Mutational analysis of a minibinder against a HIT family protein

The target was a HIT family protein from Streptomycetaceae.

Target sequence: MPKPADTTPCPFCEIAAGRAPANIVRDWPETIAIVPLNPVVDGHLLVIPKAHVTDFVADPATSATTMLRAADLAGSYPAGSMNLITSRGRAATQSVFHLHLHLVPRAENDGLALPWYSGRSKTPQPH

Starting binder sequence: SKYSLEEYKEILKYFKEALKKGYSEKDILDFYKVIKEMEKSKDPKIQKLAKKLYMVWLKMAMPNQ

Modelled complex:
Amino acid sequence: MPKPADTTPCPFCEIAAGRAPANIVRDWPETIAIVPLNPVVDGHLLVIPKAHVTDFVADPATSATTMLRAADLAGSYPAGSMNLITSRGRAATQSVFHLHLHLVPRAENDGLALPWYSGRSKTPQPH
Amino acid sequence: SKYSLEEYKEILKYFKEALKKGYSEKDILDFYKVIKEMEKSKDPKIQKLAKKLYMVWLKMAMPNQ
């Protein structure tokens, strides 16, 4: 649900409603997949429920459907490695408070970090 | 429409400068209201320009996306 005019509107709600422009690669009845404005690698996509839910905890049924669509989309990629990442809260770096799943293709030595991996080592770190 | 096409082109320049120099939550809301006013226009040139302003606004509203 978009916010009233006296509060900042949610950009993902604006995109999902067709009001704001986006590079949409998939459009399901309840979910969209878009190219982010600042992709970290080729093939980086955001999978976003059309319903405005804050994060993956706020409405587990919506999270499950979003994950279903993300998995379906990921299955259409050429064979390869990827991460599926979503964050809850500012400490986890969430900056838009509308659930979105990052689908991030990975390659050897691509320099991308994870909480347990700096991206600078060629050897996976023990956890 | 509230402004002419040329005035809205100057507003686009202002949005782009704000993106570079800094902006507040109030700025993001105010810019959104300008875009919504532009969408009321029947002039297709203003409608096209509104889409450009929307793209700049998205960069403000979701800077890490």

All structures were computed, and effects on binding were judged from the predicted interfaces rather than measured.

1. The first trial introduced Leu29Tyr, Tyr32Val and Met62Leu; the binder was now predicted to bind far less readily than the starting design. In its second helix, Leu29 had rested against target Asp6 and Thr7, while Tyr32 had contacted target Pro9 and hydrogen-bonded to Glu14. Binder Met62, in the terminal loop, had lain against target Pro11, Phe12, Ile15 and Leu37. The variant could not be placed reliably on the target, and no single mutation could be blamed.

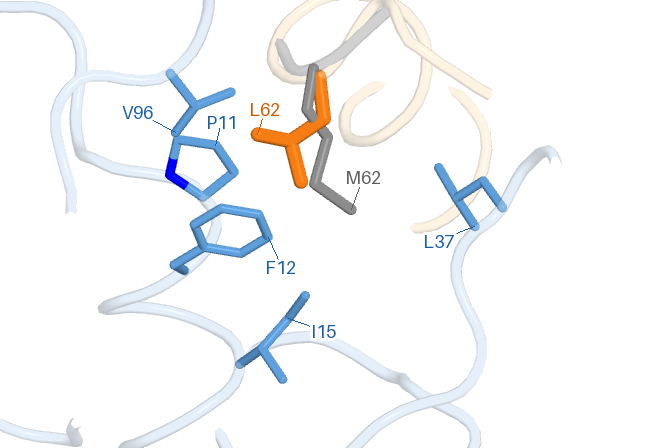
Met62Leu overlaid on the earlier pose, with the old side chain in gray, the new one in orange, and target Pro11, Phe12, Ile15, Leu37 and Val96 in blue. In every panel, a dashed line is a polar contact in that particular model; the description keeps to bonds found in a majority of the models.

2. With Lys36Leu and Lys51Glu made in the starting design, recognition of the target was expected to deteriorate sharply. Binder Lys36 had formed a salt bridge with target Glu14, though close to the like charge of Arg19, and binder Lys51 had only grazed target Arg19 and Pro21. No dependable complex emerged. Losing the salt bridge may have contributed, but its effect was not separated from the charge reversal at position 51.

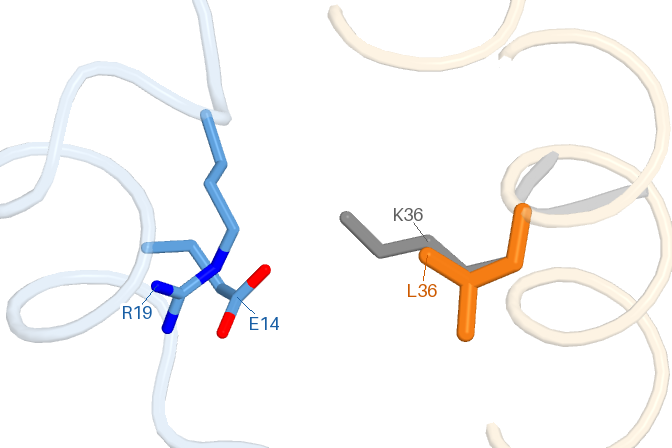
Lys36Leu overlaid on the earlier pose, beside target Glu14 and Arg19.

3. The Ile28Thr and Ala50Ile pair was predicted to leave the binder better able to bind the target. Binder Thr28 touched target Thr8, as isoleucine had, and position 50 in the third helix made no lasting target contact in either form. Binder Trp57 gained contact with target Thr8, while binder Met62 lost target Ile15. These shifts did not clearly explain the gain. Both mutations were carried forward in the best design so far.

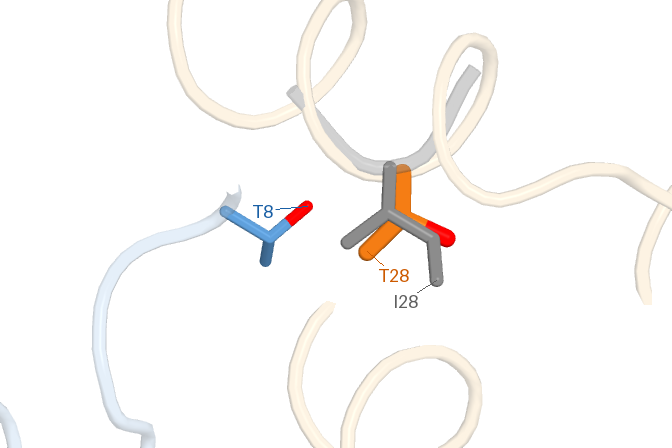
Ile28Thr beside target Thr8.

4. Given Tyr32Ile, Ala61Gly and Met62Gln, the binder was modelled as binding far less readily than the best design so far. The mutations removed the ring and hydroxyl that had met target Pro9 and Glu14, deleted a methyl group facing Pro11, and put a polar amide where methionine had touched Pro11, Phe12 and Leu37. Lost nonpolar contact was a plausible cause, although the variant's position on the target was too uncertain to show this.

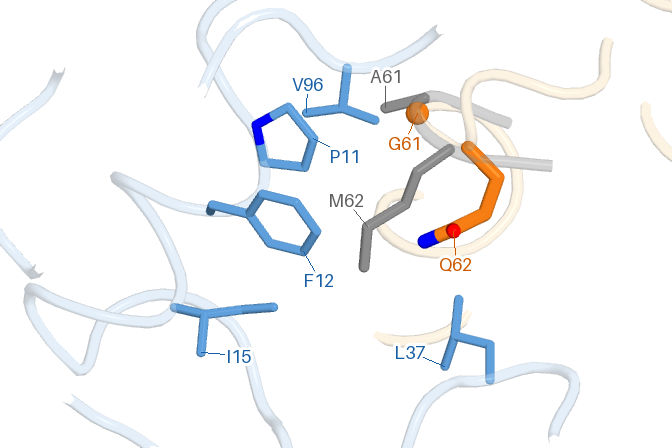
Met62Gln and Ala61Gly overlaid on the earlier pose, with target Pro11, Phe12, Ile15, Leu37 and Val96.

5. When Tyr32Phe, Lys36Gly and Lys51Ala were made, predicted recognition deteriorated greatly. Phenylalanine kept the ring of binder Tyr32 but lacked the hydroxyl for bonding to target Glu14. In the parent model, binder Lys36 had sat near target Arg19, and binder Lys51 had made only glancing contacts. Glycine might also have loosened the second helix, but without a trustworthy pose or separate mutations these explanations could not be distinguished.

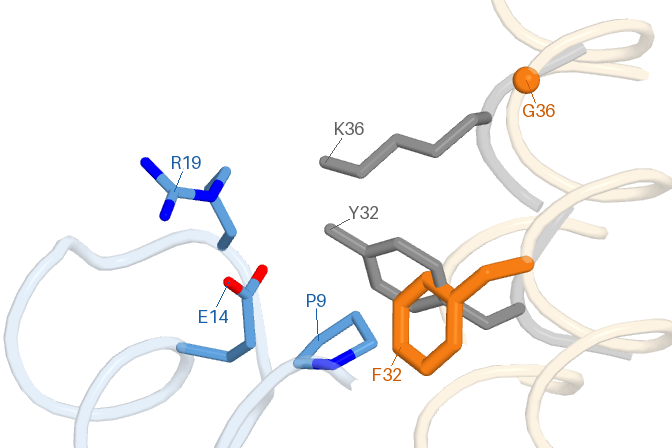
Tyr32Phe and Lys36Gly with target Pro9, Glu14 and Arg19.

6. The Tyr32Leu mutation alone was predicted to leave the binder less able to bind. Leucine still reached target Pro9 but lost both the packing and the hydrogen bond with Glu14. Elsewhere, binder Leu29 gained target Pro9, binder Thr28 and Trp57 lost target Thr8, and binder Gln65 lost target Phe12. An aliphatic side chain apparently did only part of the work of tyrosine, which offers both a flat face and a hydrogen-bond donor.

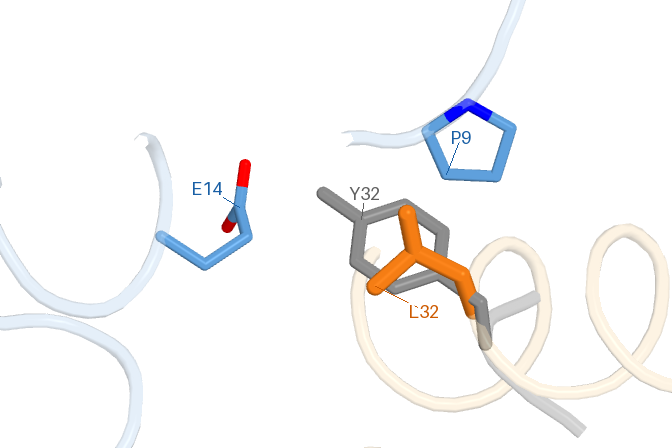
Tyr32Leu with target Pro9 and Glu14.

7. Leu29Asn was introduced; the binder was now computed to bind the target more readily. Whereas leucine had lain against target Asp6 and Thr7, asparagine contacted Pro9. Binder Tyr54 gained packing against target Glu14, and binder Met62 reached target Val96. Against this, some contacts with target Thr8 and Phe12 disappeared, and binder Glu39 came near the like charge of target Glu14. The small polar residue may have let the target's N-terminal loop settle more favorably. The mutation was retained.

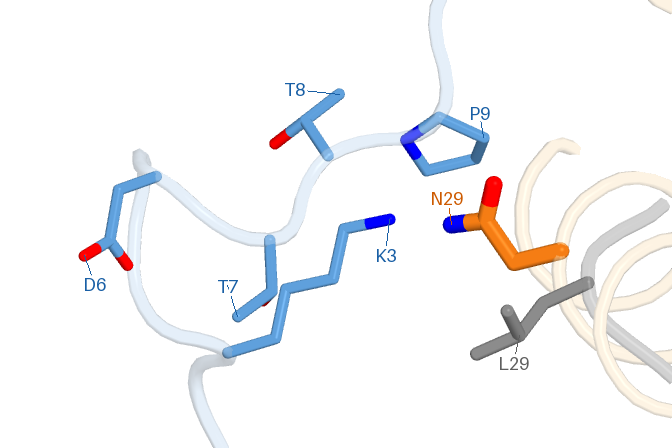
Leu29Asn with target Lys3, Asp6, Thr7, Thr8 and Pro9.

8. With Leu58Gly added to this new design, recognition was expected to deteriorate severely. Binder Leu58, in the third helix, had nestled among target Pro11, Ile15, Ala20 and Pro21, and the variant found no convincing placement. Glycine probably left this hydrophobic patch unfilled, and its flexibility may also have destabilized the helix.

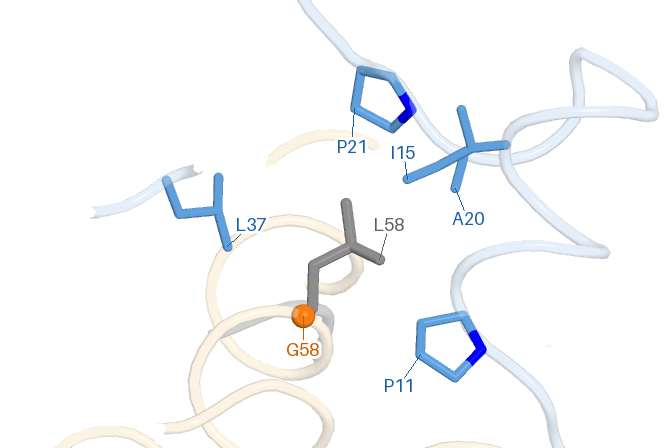
Leu58Gly with target Pro11, Ile15, Ala20, Pro21 and Leu37.

9. The variant combining Lys51His, Lys59Tyr and Ala61Pro was predicted to be far less able to bind. In the best design so far, binder Lys51 had hydrogen-bonded to the backbone of target Gly18 and Arg19, binder Lys59 had brushed target Leu37, and binder Ala61 had rested on target Pro11. The new contacts could not be established. Proline may have distorted the end of the third helix, and histidine lacks the reach of lysine, but neither effect was isolated.

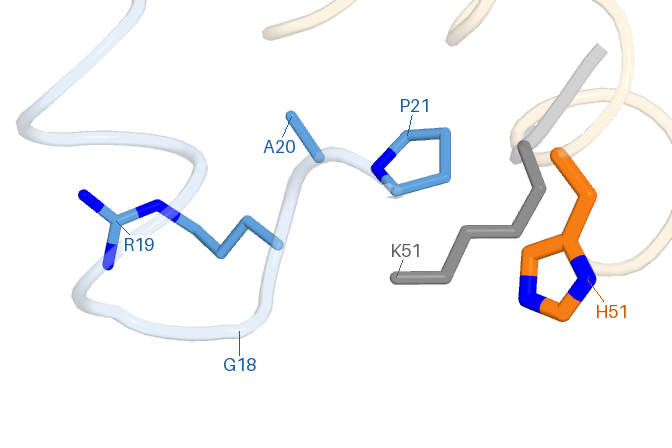
Lys51His overlaid on the earlier pose, with target Gly18, Arg19, Ala20 and Pro21.

10. Tyr32Leu was tried again, this time alongside Asn29; the binder was now predicted to bind far less readily. Leucine once more kept target Pro9 and lost Glu14, and binder Met62 also parted from target Val96. A penalty in both backgrounds supported the inference that tyrosine's engagement of target Glu14 mattered.

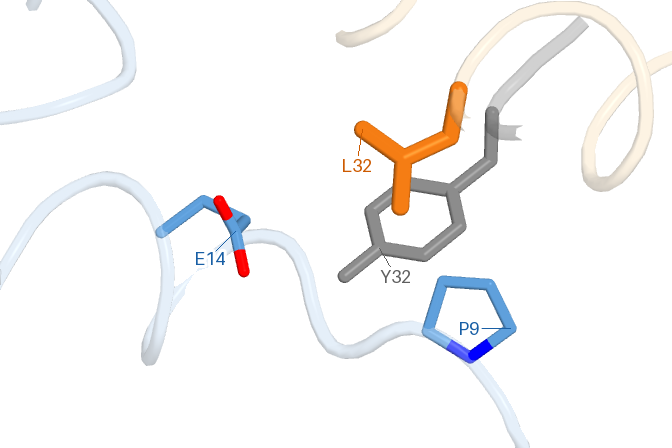
Tyr32Leu beside target Pro9 and Glu14.

11. Once Lys51Gln and Tyr54Gln were made, computed recognition deteriorated steeply. Binder Tyr54 had hydrogen-bonded to target Glu14 and spread across Glu14, Arg19, Ala20 and Pro21. Its replacement bonded to the Arg19 backbone but packed only against Pro21. Binder Gln51 lacked lysine's backbone hydrogen bonds, binder Met55 lost target Pro21, and binder Pro63 lost its backbone bond to target Asn38. The missing aromatic surface was a likely contributor, though the two mutations were confounded.

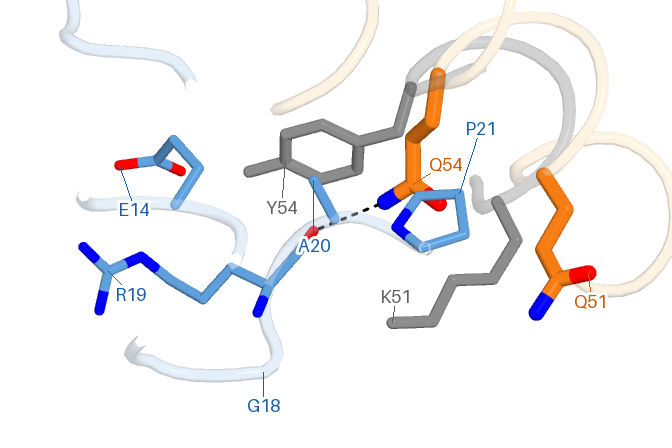
Tyr54Gln and Lys51Gln with target Glu14, Gly18, Arg19, Ala20 and Pro21.

12. Together, Tyr32Lys and Asn64Tyr were expected to leave the binder much less able to bind. Binder Asn64 had scarcely reached target Ser95, whereas binder Tyr32 had engaged target Pro9 and Glu14. Lysine could in principle pair with that glutamate, yet no reliable arrangement was obtained. The earlier single mutations pointed to the loss of Tyr32, without excluding a cost from the bulky new loop residue.

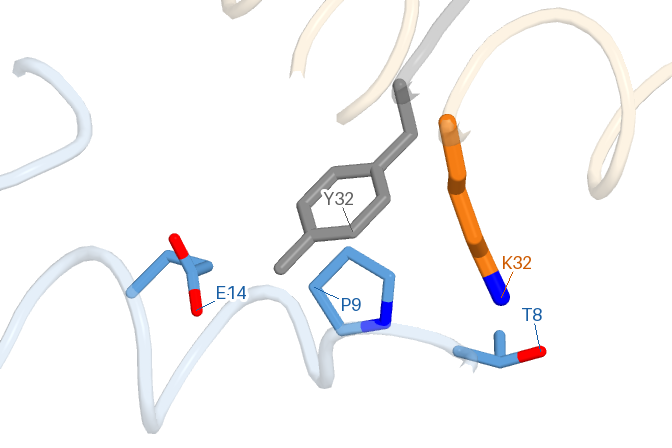
Tyr32Lys with target Thr8, Pro9 and Glu14.

13. Carrying Phe15Tyr, Glu37Asp and Tyr54Trp, the binder was predicted to bind more readily. Binder positions 15 and 37 had no persistent target contact before or after. Tryptophan preserved the packing against target Glu14, Arg19, Ala20 and Pro21, exchanging the hydrogen bond to Glu14 for one to the Arg19 backbone. Its broad indole ring, with an NH donor, plausibly suited this surface, although the other mutations may have helped indirectly. All three were carried forward.

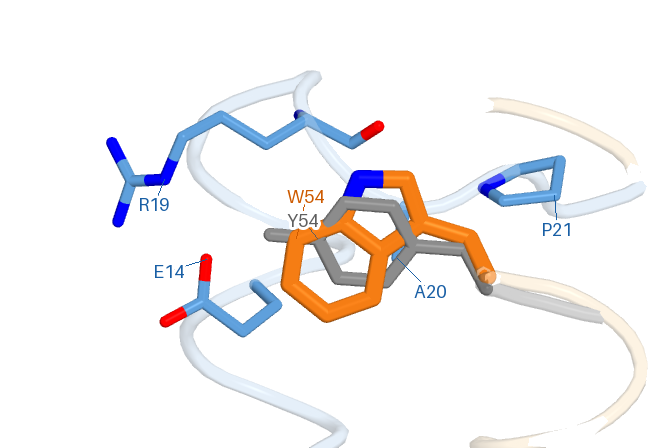
Tyr54Trp with target Glu14, Arg19, Ala20 and Pro21.

14. With Asn29Gln, Tyr32Thr and Glu39Lys in place, recognition was predicted to deteriorate greatly. Binder Asn29 and Tyr32 had both touched target Pro9, and binder Glu39 had lain near target Glu14. Reversing the charge at position 39 might have relieved repulsion, but any benefit was outweighed, perhaps by losing tyrosine's ring and hydrogen bond. The modelled complex was too uncertain to interpret further.

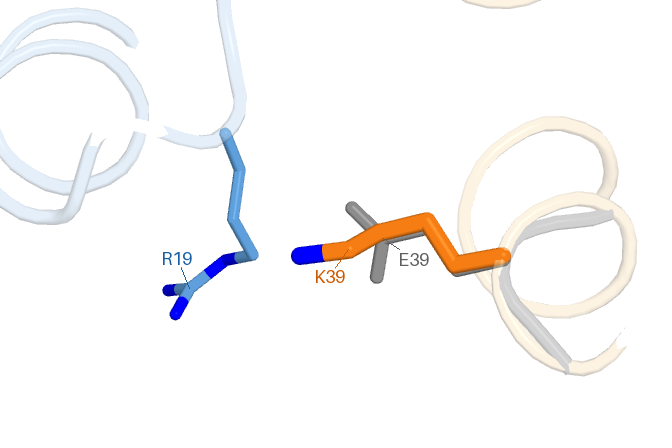
Glu39Lys overlaid on the earlier pose, with target Arg19.

15. The Lys51Thr and Leu58Gly variant was computed to be far less able to bind. Binder Lys51 had by then only skimmed target Gly18 and Pro21, while binder Leu58 still covered target Pro11, Ile15, Ala20 and Pro21. As in trial 8, no well-defined complex formed in the prediction, so removing the leucine was probably sufficient to explain the result.

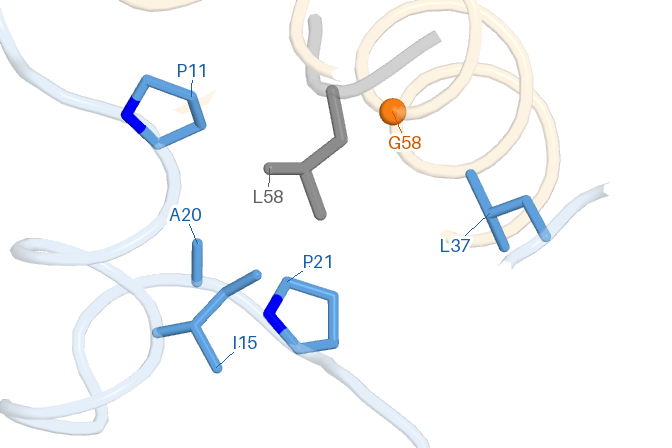
Leu58Gly beside target Pro11, Ile15, Ala20, Pro21 and Leu37.

16. Met62Trp was introduced; the binder was now expected to bind less readily. Tryptophan retained methionine's contacts with target Pro11, Phe12, Leu37 and Val96, and added Ile15, Ile34, Pro36 and Leu46. However, backbone hydrogen bonds were lost between binder Pro63 and target Asn38, and between binder Gln65 and target Leu37. The larger ring seemed to fill the hydrophobic site at the expense of the neighbouring backbone pairing.

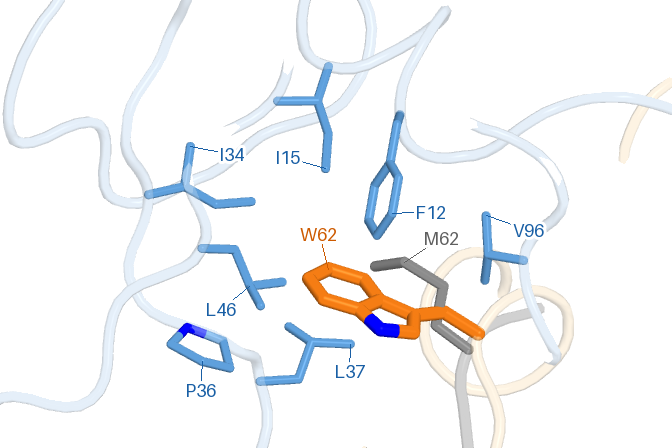
Met62Trp with target Phe12, Ile15, Ile34, Pro36, Leu37, Leu46 and Val96.

17. When Lys36Glu, Lys51Glu and Met55Phe were made, modelled recognition deteriorated. Binder position 36 lost its salt bridge to target Glu14 and no longer held any stable contact. Binder Glu51 settled against target Pro21, and binder Phe55 added target Leu37 to its Pro21 contact. Binder Glu39 no longer lay near target Glu14, and binder Met62 lost target Val96. The added packing may have failed to repay the lost salt bridge, though no mutation was tested separately.

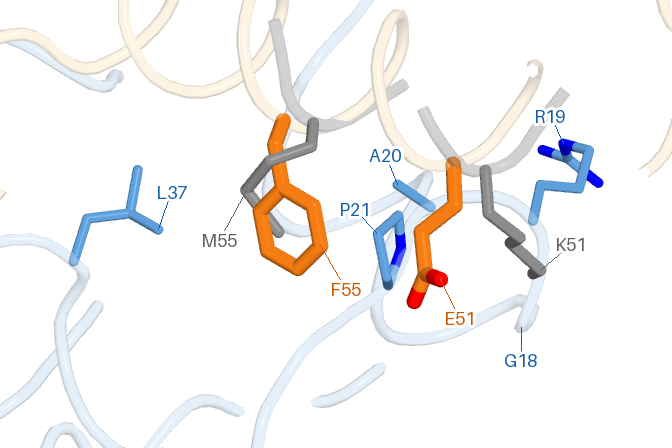
Met55Phe and Lys51Glu with target Gly18, Arg19, Ala20, Pro21 and Leu37.

18. The Lys51Gln mutation was predicted to leave the binder about as able to bind as before. Glutamine rested against target Pro21, whereas lysine had lightly touched Gly18 and Pro21. A positive charge here thus appeared dispensable in this background, which hinted that Tyr54Gln had been the costlier change in trial 11. The best design so far kept Lys51.

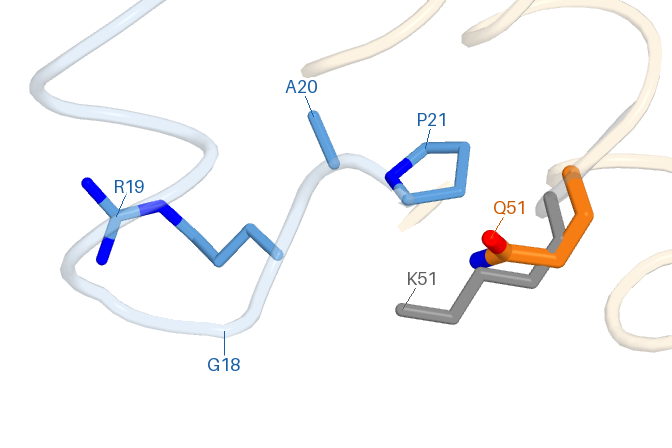
Lys51Gln with target Gly18, Arg19, Ala20 and Pro21.

19. Given Trp54Gln, the binder was predicted to bind far less readily. Glutamine preserved the hydrogen bond to the backbone of target Arg19 and the contact with Pro21, but lost the packing against Glu14, Arg19 and Ala20. Binder Met62 also lost target Val96. Because the hydrogen bond survived, the value of position 54 seemed to lie mainly in its broad aromatic surface.

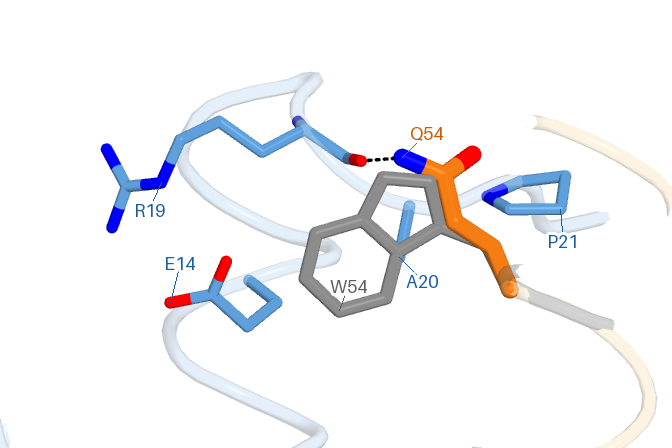
Trp54Gln with target Glu14, Arg19, Ala20 and Pro21.

The best design overall was that of trial 13, which was predicted to bind far better than the starting design and had a confidently modelled interface. It carried Phe15Tyr, Ile28Thr, Leu29Asn, Glu37Asp, Ala50Ile and Tyr54Trp.

Final binder sequence: SKYSLEEYKEILKYYKEALKKGYSEKDTNDFYKVIKDMEKSKDPKIQKLIKKLWMVWLKMAMPNQ

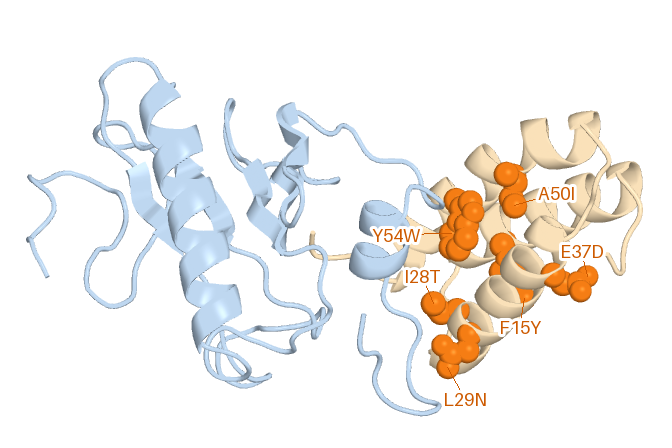
The whole final complex, with the target in pale blue, the binder in pale orange, and side chains that differ from the start as orange spheres.

Taken together, the predictions favored a binder that covered the proline-rich target surface from Pro9 to Pro21 with aromatic and aliphatic side chains while supplying polar partners to Glu14. The clearest preferences in the binder were tyrosine at 32, a large aromatic residue at 54 (tryptophan in the best design) and leucine's hydrophobic bulk at 58. Asparagine was preferred to leucine at 29, and position 51 accepted lysine or glutamine. Binder Lys36 provided a salt bridge, and Met55, Trp57 and Ala61 added nonpolar contact, although their individual contributions were not isolated. In the binder's terminal loop, the models favored flexible methionine over tryptophan at 62, with Pro63 and Gln65 bonded through their backbones to the target's Leu37 and Asn38 segment. The predictions argued against replacing binder Tyr32, trading the ring at 54 for glutamine, cutting Leu58 back to glycine, or gaining side-chain contact at the cost of backbone hydrogen bonds. Less certainly, they also disfavored removing the positive charge at 36 or placing glycine or proline at 61.